Engineer: The target is the glutathione-dependent formaldehyde-activating protein, GFA.

Target sequence: MKTIHKGACLCGEIRFTVATPLGAGDVCHCVQCRKWTGHQFANTEVPRAALSIEGEQHLKWFHSSNKVRRGFCNHCGSSLFFDPIDTVKHQWIGIALGAFESPTHTKINLHIFTAEKGDYYEITDGAKQNDY

Starting nanobody, numbered sequentially like the target: QVQLVESGGGLVQAGDSLRLSCAASGLTERIFQMGWFRQAPGREREFVASINWIKGLTYGTDSVKGRFAISRDNAKNTMYLQMNSLKPEDTAVYYCAALKYEGGNITDDYWGQGTQVTVSS

The predicted pose of the binder on its target:
């Protein structure tokens, strides 16, 4: 029996499944992620082979650099995917934790790029923090 | 500076096991993934396996699943590739690599010099 997790953008036009248990989540506090999502970006990485997407015609990609693209819904704007472009080197894709249907059976256990954290909040969950 | 040194390559027979090591120095919090790649003569370099350096999540190409296992020893800053049930098709130069993020971007790669693995029938 396969473990399947489902998620969607806010308007439901993009739907996805992940056919594996979810690993621990991490939160990125970098300026790019904060501008992209309006706050810190909580995500989990999944194997590319485990991800299936429906409604891809609604998925837009912003190339935030020549090495990374960020996927969002063209109707509702939901930020969904952090996607390294070199798929030979990077066999994973990051998915917004907030886009998954419950239960996820995972927890955030790491904060990264905390040196770029916004001044308007504190990290209080006790998880490990890396400045970069 | 991140520096990577591979060891453990050699000549073995089909069905044998071999363990590759990649000793890393200069690792920082910015390295998020390390991996093994291989290149056979006349072929392009291909992905073998990788590990998220912080979280321990592993990935492996289908042709080696069940036979190769990647692992790490954080205390020694060393990544390993345990290669079991070796086949002549596994003959290649094996490279370790460290992949990093900086400011939310994927940035520089660091590569070792490579170690030769030769599997004879």
């Amino acid at each position: 029996m396969k473990t399947i997790h489902k998620g969607a953008c806010l308007c439901g036009e993009i739907r996805f499944t992940v056919a594996t248990p979810l690993g621990a989540g991490d939160v990125c506090h970098c300026v790019q992620c904060r501008k992209w999502t309006g706050h810190q970006f909580a995500n989990t990485e999944v194997p590319r082979a485990a991800l299936s997407i429906e409604g891809e015609q609604h998925l837009k990609w912003f190339h935030s650099s020549n090495k990374v693209r960020r996927g969002f819904c063209n109707h509702c704007g939901s930020s969904l995917f952090f996607d390294p472009i070199d798929t030979v080197k990077h066999q994973w894709i990051g998915i917004a934790l907030g886009a998954f249907e419950s239960p996820t059976h995972t927890k955030i256990n790491l904060h990264i790029f905390t040196a770029e954290k916004g001044d308007y909040y504190e990290i209080t969950d006790g998880a490990k923090q890396n400045d970069y | 500076q991140v520096q990577l040194v591979e060891s453990g390559g050699g000549l073995v027979q089909a069905g044998d096991s071999l363990r590759l090591s990649c000793a890393a120095s200069g690792l920082t919090e910015r390295i998020f993934q390390m991996g093994w790649f291989r290149q056979a003569p006349g072929r392009e370099r291909e992905f073998v396996a990788s590990i998220n350096w912080i979280k321990g999540l592993t990935y492996g190409t289908d042709s080696v699943k069940g036979r190769f296992a990647i692992s790490r020893d954080n205390a020694k800053n060393t990544m390993y590739l345990q290669m079991n049930s070796l086949k002549p098709e596994d003959t290649a130069v094996y490279y370790c690599a460290a992949l990093k993020y900086e400011g939310g971007n994927i940035t520089d790669d660091y590569w070792g010099q490579g170690t030769q693995v030769t599997v004879s029938s």

Analyst: All structures and binding effects here are predictions from scoring modelled interfaces, not measurements.

Engineer: The first trial is D109Q. The binder's D109, in CDR3, forms a salt bridge with target K89. What happens with a neutral amide there?

Analyst: It is predicted to destabilize the complex greatly, and no reliable pose emerges. Glutamine is longer and uncharged, so it probably pairs poorly with the lysine. The starting sequence remains the working design.

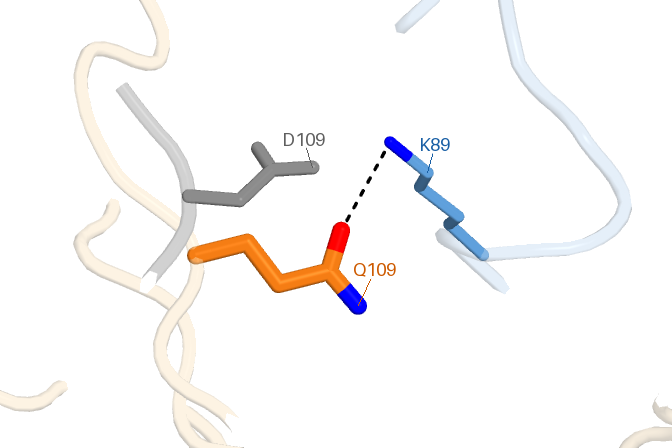
D109Q is shown beside target K89, with the old side chain gray, the new one orange and target residues blue. In every panel, a dashed line is a polar contact in that particular model; the text follows the consensus of the predictions, so the two can differ.

Engineer: What about Y101F? That CDR3 tyrosine rests against target F82 and F113.

Analyst: The modelled interface deteriorates, so tyrosine stays. Phenylalanine meets the same aromatic partners, and binder N105 gains contact with target S65. The contacts don't explain why removing the hydroxyl hurts.

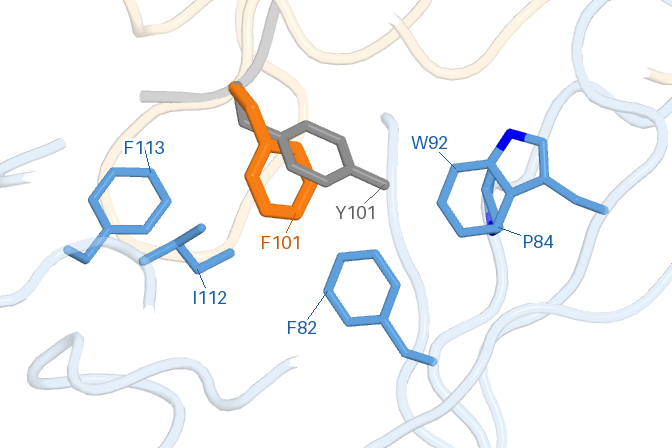
Y101F is shown with target F82, P84, W92, I112 and F113.

Engineer: In CDR2, Y59 hydrogen-bonds to target E45 and lies against P47, Q91 and W92. How does Y59G fare?

Analyst: It brings a large predicted loss and is dropped. The variant has no trustworthy pose, but glycine offers neither a ring for packing nor a hydroxyl for the glutamate, which is the likely cost.

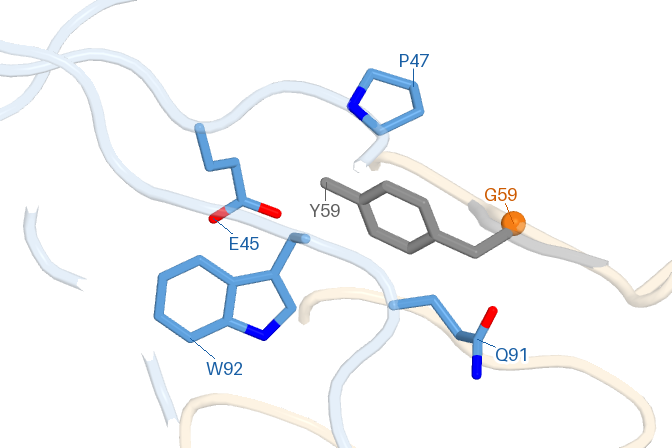
Y59G, laid onto the earlier design's pose, is shown with target E45, P47, Q91 and W92.

Engineer: Next is R30S+N105D+D109P. R30 in CDR1 leans on target Y132, N105 in CDR3 grazes target Q32, S64 and S65, and D109 has its salt bridge to K89.

Analyst: The score is about level, and the working design stands. S30 hardly reaches Y132, D105 hydrogen-bonds to S65, and P109 packs against K89. Binder G103 gains a backbone hydrogen bond to target Q32, while binder T107 loses its own to target K67. Gains may offset losses, so the salt bridge seems dispensable in this combination, though no single mutation can be judged.

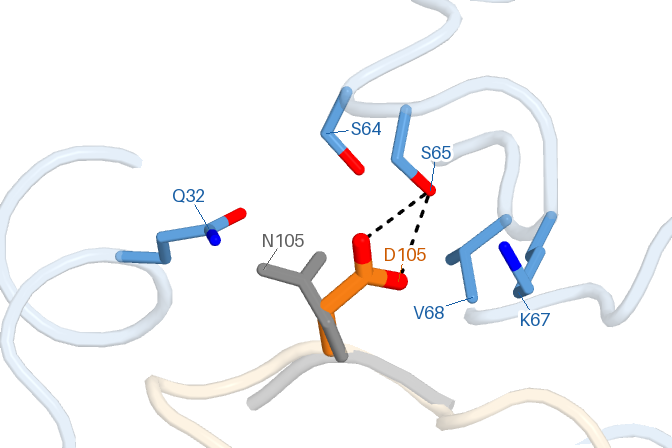
N105D is shown with target Q32, S64, S65, K67 and V68.

Engineer: And T107S? This CDR3 threonine hydrogen-bonds to target K67 through its backbone.

Analyst: The modelled interface improves, and T107S enters the working design. Serine keeps that bond. Elsewhere, binder E29 gains a hydrogen bond to the backbone of target Y132, and binder N105 settles against target S65. Losing the methyl group may let the loop sit more comfortably, though the local contact reveals no cause.

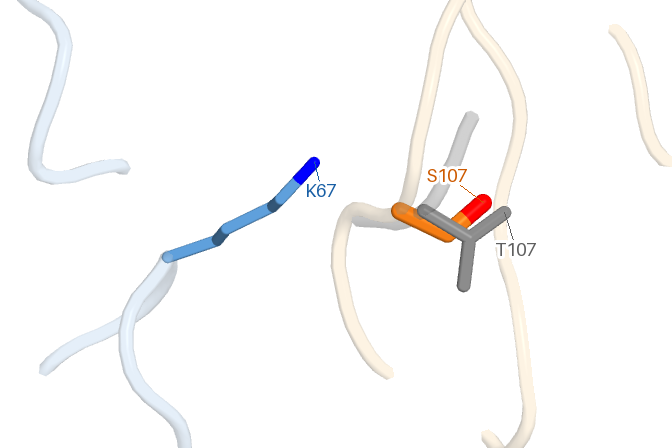
T107S is shown with target K67.

Engineer: Now F32L+Y59V+S107Q. F32 in CDR1 contacts target H90 and W92, Y59 engages E45, P47, Q91 and W92, and S107 has the backbone bond to K67.

Analyst: That variant is far inferior by the score, lacks a dependable pose and is set aside. Removing aromatic rings around target W92 plausibly strips away packing. That fits the Y59G result, but the blame can't be assigned to one mutation.

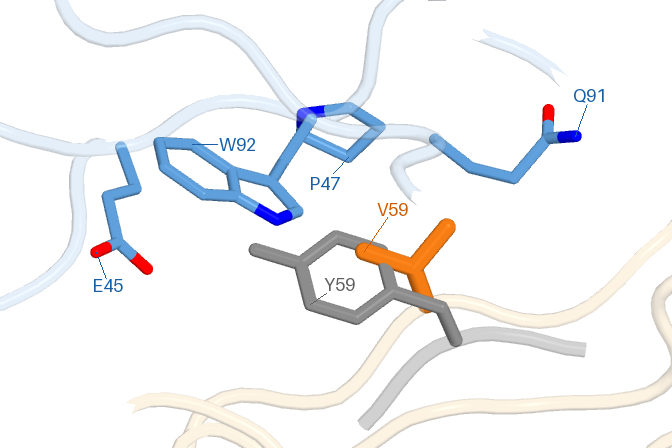
Y59V is shown with target E45, P47, Q91 and W92.

Engineer: Binder N105 now hydrogen-bonds to target Q32 and S64 and touches S65. What does N105V do?

Analyst: It is predicted to destabilize the complex, so asparagine stays. Valine makes no lasting target contact. Binder Y101 picks up target H90 and W92, but binder E29 lets go of target N130, D131 and Y132. The glutamine and serines probably need a hydrogen-bonding partner, which valine's side chain cannot be.

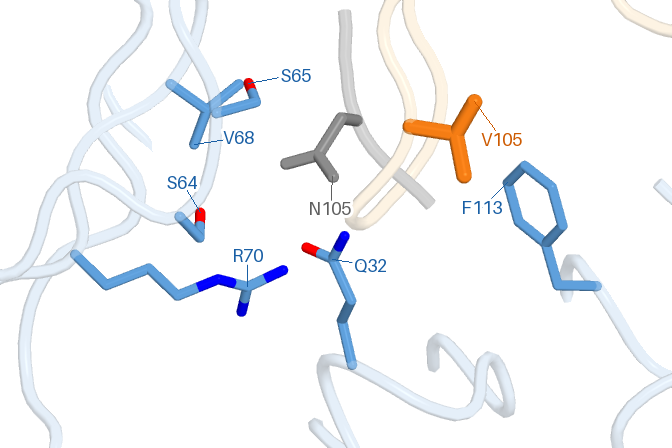
N105V is shown with target Q32, S64, S65, V68, R70 and F113.

Engineer: Nearby in CDR3, G103 only brushes target C30, Q32 and F113. What comes of G103M?

Analyst: A predicted loss, and glycine is kept. Methionine does reach target E116, but a greasy side chain is a poor match for a carboxylate. The loop may also depend on glycine's small size and flexibility.

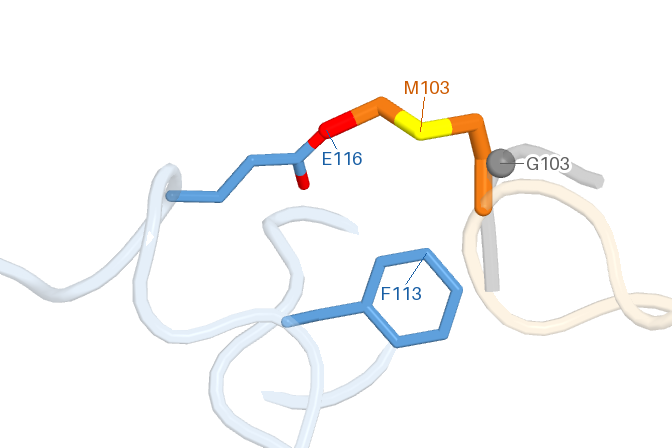
G103M is shown with target F113 and E116.

Engineer: K55 in CDR2 forms a salt bridge with target D26 and hydrogen-bonds to the backbone of A24. How about K55V?

Analyst: The modelled interface deteriorates, and the mutation is discarded. Valine has no persistent contact with the target, and binder F32 loses its packing against target H90. A short, nonpolar side chain presumably can neither reach this polar patch nor donate hydrogen bonds to it.

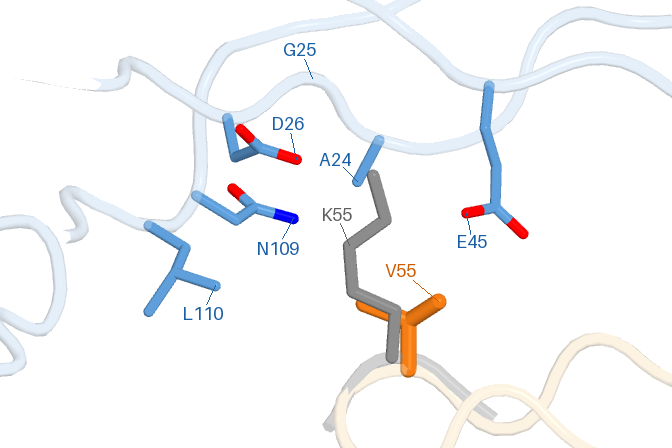
K55V is shown with target A24, G25, D26, E45, N109 and L110.

Engineer: Q33, in CDR1, currently hydrogen-bonds to target E45. What is the prediction for Q33R?

Analyst: Essentially no change, so glutamine remains. Arginine forms a salt bridge with E45 and packs against target W92, while binder E29 loses its contacts with target N130, D131 and Y132. The new charge pair may simply replace an adequate hydrogen bond.

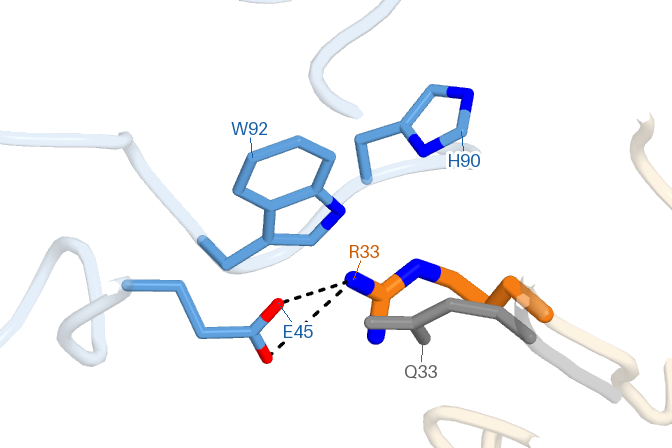
Q33R is shown with target E45, H90 and W92.

Engineer: Then take E29A. That CDR1 glutamate lies along target N130, D131 and Y132 and hydrogen-bonds to the backbone of D131 and Y132, with its charge close to that of D131.

Analyst: The two designs score about alike, and E29 stays. Alanine only skims N130, and binder I106 loses contact with target W92. Relief from charge repulsion may balance the lost bonds, or this end of the target may contribute little.

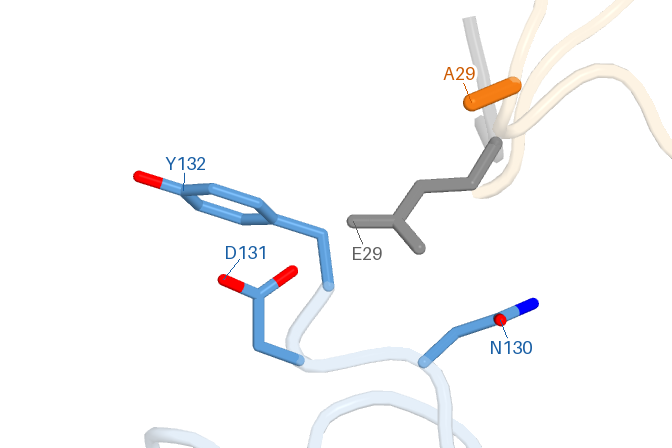
E29A is shown with target N130, D131 and Y132.

Engineer: What about D109K, where the binder's aspartate both packs against target K89 and forms the salt bridge?

Analyst: The predicted loss is large, with no credible pose, so aspartate is retained. Lysine would put a positive charge beside K89, probably turning attraction into repulsion. Both glutamine and lysine fare badly here, whereas compact proline is tolerated alongside other mutations, so length may matter as well as charge.

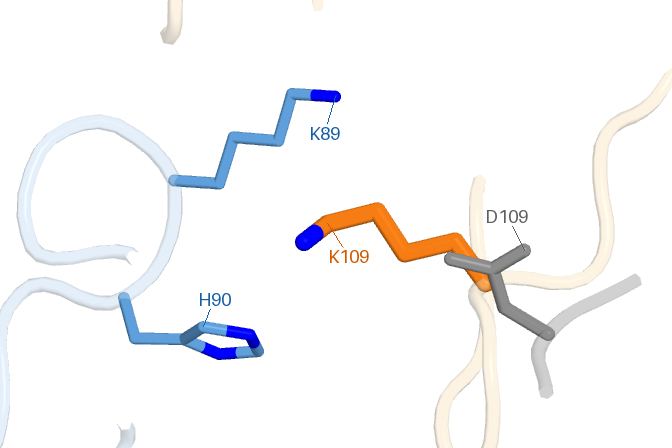
D109K is shown with target K89 and H90.

Engineer: L99 in CDR3 sits against target K89 and H90. How does L99W compare?

Analyst: It is predicted to stabilize the complex and joins T107S in the working design. Tryptophan keeps the same partners. Binder Q33 gains hydrogen bonds to target H90 and the K89 backbone, and binder N105 gains one to target S65, although E29 loses its hold on target residues 130 to 132. The broad indole ring likely covers the histidine and the lysine's hydrocarbon stem better than leucine does.

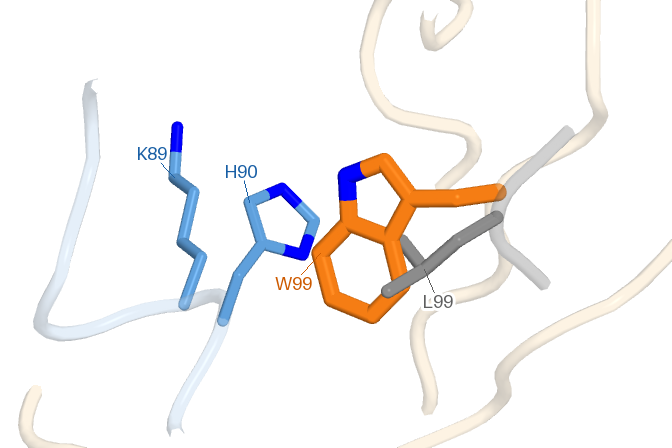
L99W is shown with target K89 and H90.

Engineer: Next, K55R. The binder's lysine still pairs with target D26 and bonds to the A24 backbone.

Analyst: The modelled interface is no better or worse to speak of, so lysine stays. Arginine packs against A24 and hydrogen-bonds to target N109 and the G25 backbone, without the salt bridge. Together with the valine result, this suggests that a long hydrogen-bond donor matters more than that particular charge pair.

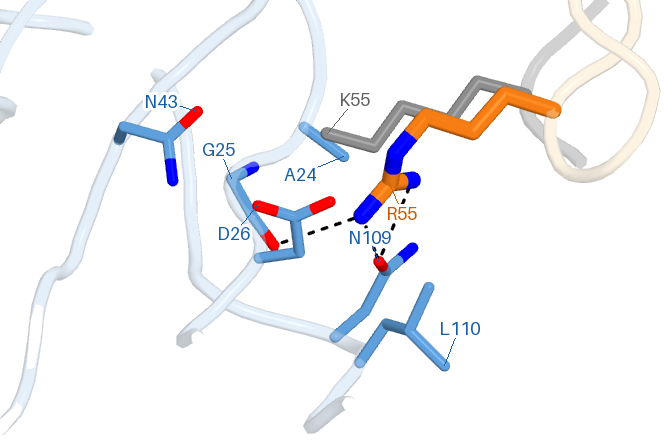
K55R is shown with target A24, G25, D26, N43, N109 and L110.

Engineer: Now I54N+K100E+N105D. I54 in CDR2 touches target L110, K100 in CDR3 has no regular target contact, and N105 hydrogen-bonds to target Q32, S64 and S65.

Analyst: The combination is superior by the score, and all three mutations enter the working design. N54 still touches L110, E100 makes no consistent contact, and D105 keeps only the bond to S65. Binder E29 regains target N130 and D131, while binder I106 loses target P84 and W92, and binder K55 loses some packing against target D26. A more negative CDR3 may suit target K67, R70 and K89, but the contacts don't clearly explain the gain, and no mutation can be credited alone.

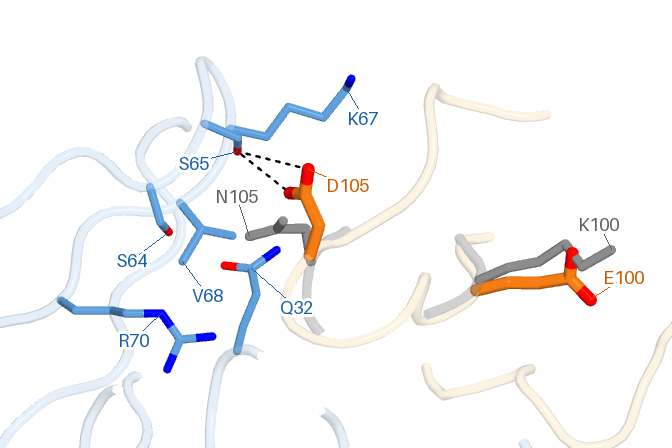
N105D and K100E are shown with target Q32, S64, S65, K67, V68 and R70.

Engineer: L57 in CDR2 rests against target E45. What does L57I give?

Analyst: No real predicted gain or loss, and leucine is kept. Isoleucine scarcely meets E45, which suggests that this packing contributes little.

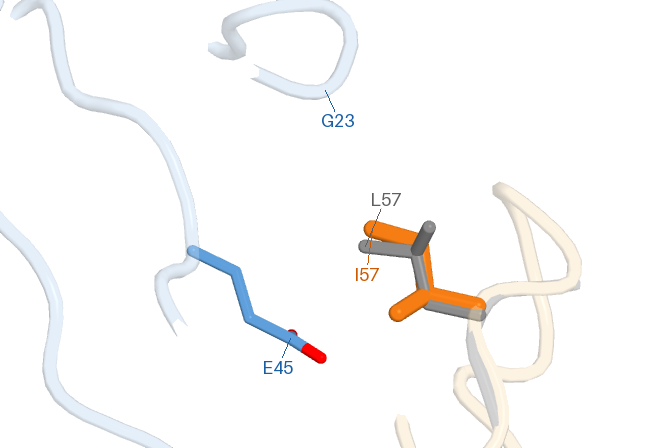
L57I is shown with target G23 and E45.

Engineer: And L57F, putting a ring where that leucine meets E45?

Analyst: The score again holds roughly steady, leaving the working design unchanged. Phenylalanine packs against target G23 as well as E45. The position seems to accept different hydrophobic shapes without rewarding extra contact.

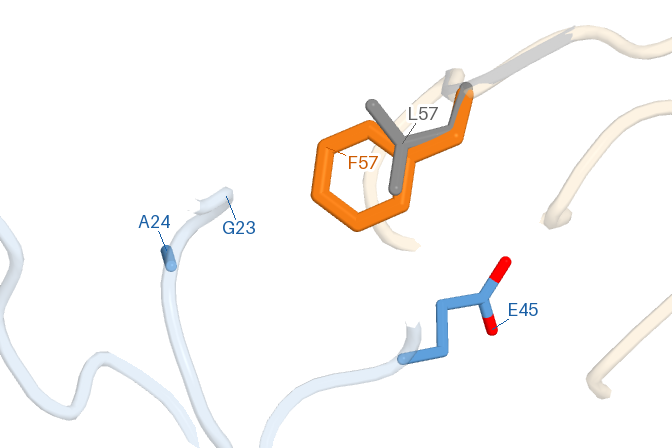
L57F is shown with target G23, A24 and E45.

Engineer: Which design comes out best overall?

Analyst: The one carrying I54N+L99W+K100E+N105D+T107S. It is far superior to the start by the score, and its interface is modelled with confidence.

Final sequence: QVQLVESGGGLVQAGDSLRLSCAASGLTERIFQMGWFRQAPGREREFVASINWNKGLTYGTDSVKGRFAISRDNAKNTMYLQMNSLKPEDTAVYYCAAWEYEGGDISDDYWGQGTQVTVSS

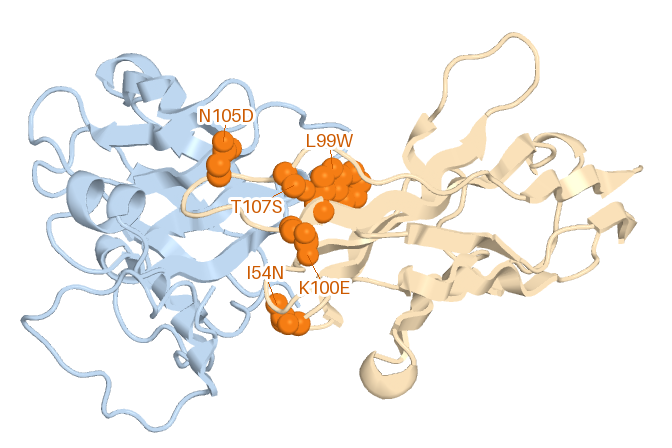
The whole final complex is shown with the target pale blue, the binder pale orange and side chains that differ from the start as orange spheres.

Engineer: So what does this target want from a binder?

Analyst: The predictions favor aromatic packing around target residues 89 to 92, with matching polar groups nearby. Binder W99 covers K89 and H90, and binder Y59 packs against P47, Q91 and W92 while bonding to E45. Binder F32, Q33 and framework residues F37 and F47 also meet this stretch, and aspartate at binder 109 complements K89.

Elsewhere on the binder, they favor tyrosine at 101 against target F113, glycine at 103, serine at 107, and asparagine or aspartate at 105 facing target S65. Position 55 suits a long basic side chain near target residues 24 to 26. N54, E100 and D105 are supported only as a group, while positions 29 and 57 appear forgiving.

They argue against removing the tyrosine at 59, glutamine or lysine at 109, valine at 55 or 105, methionine at 103 and phenylalanine at 101. Extra contacts alone, as with Q33R or L57F, need not bring a predicted gain.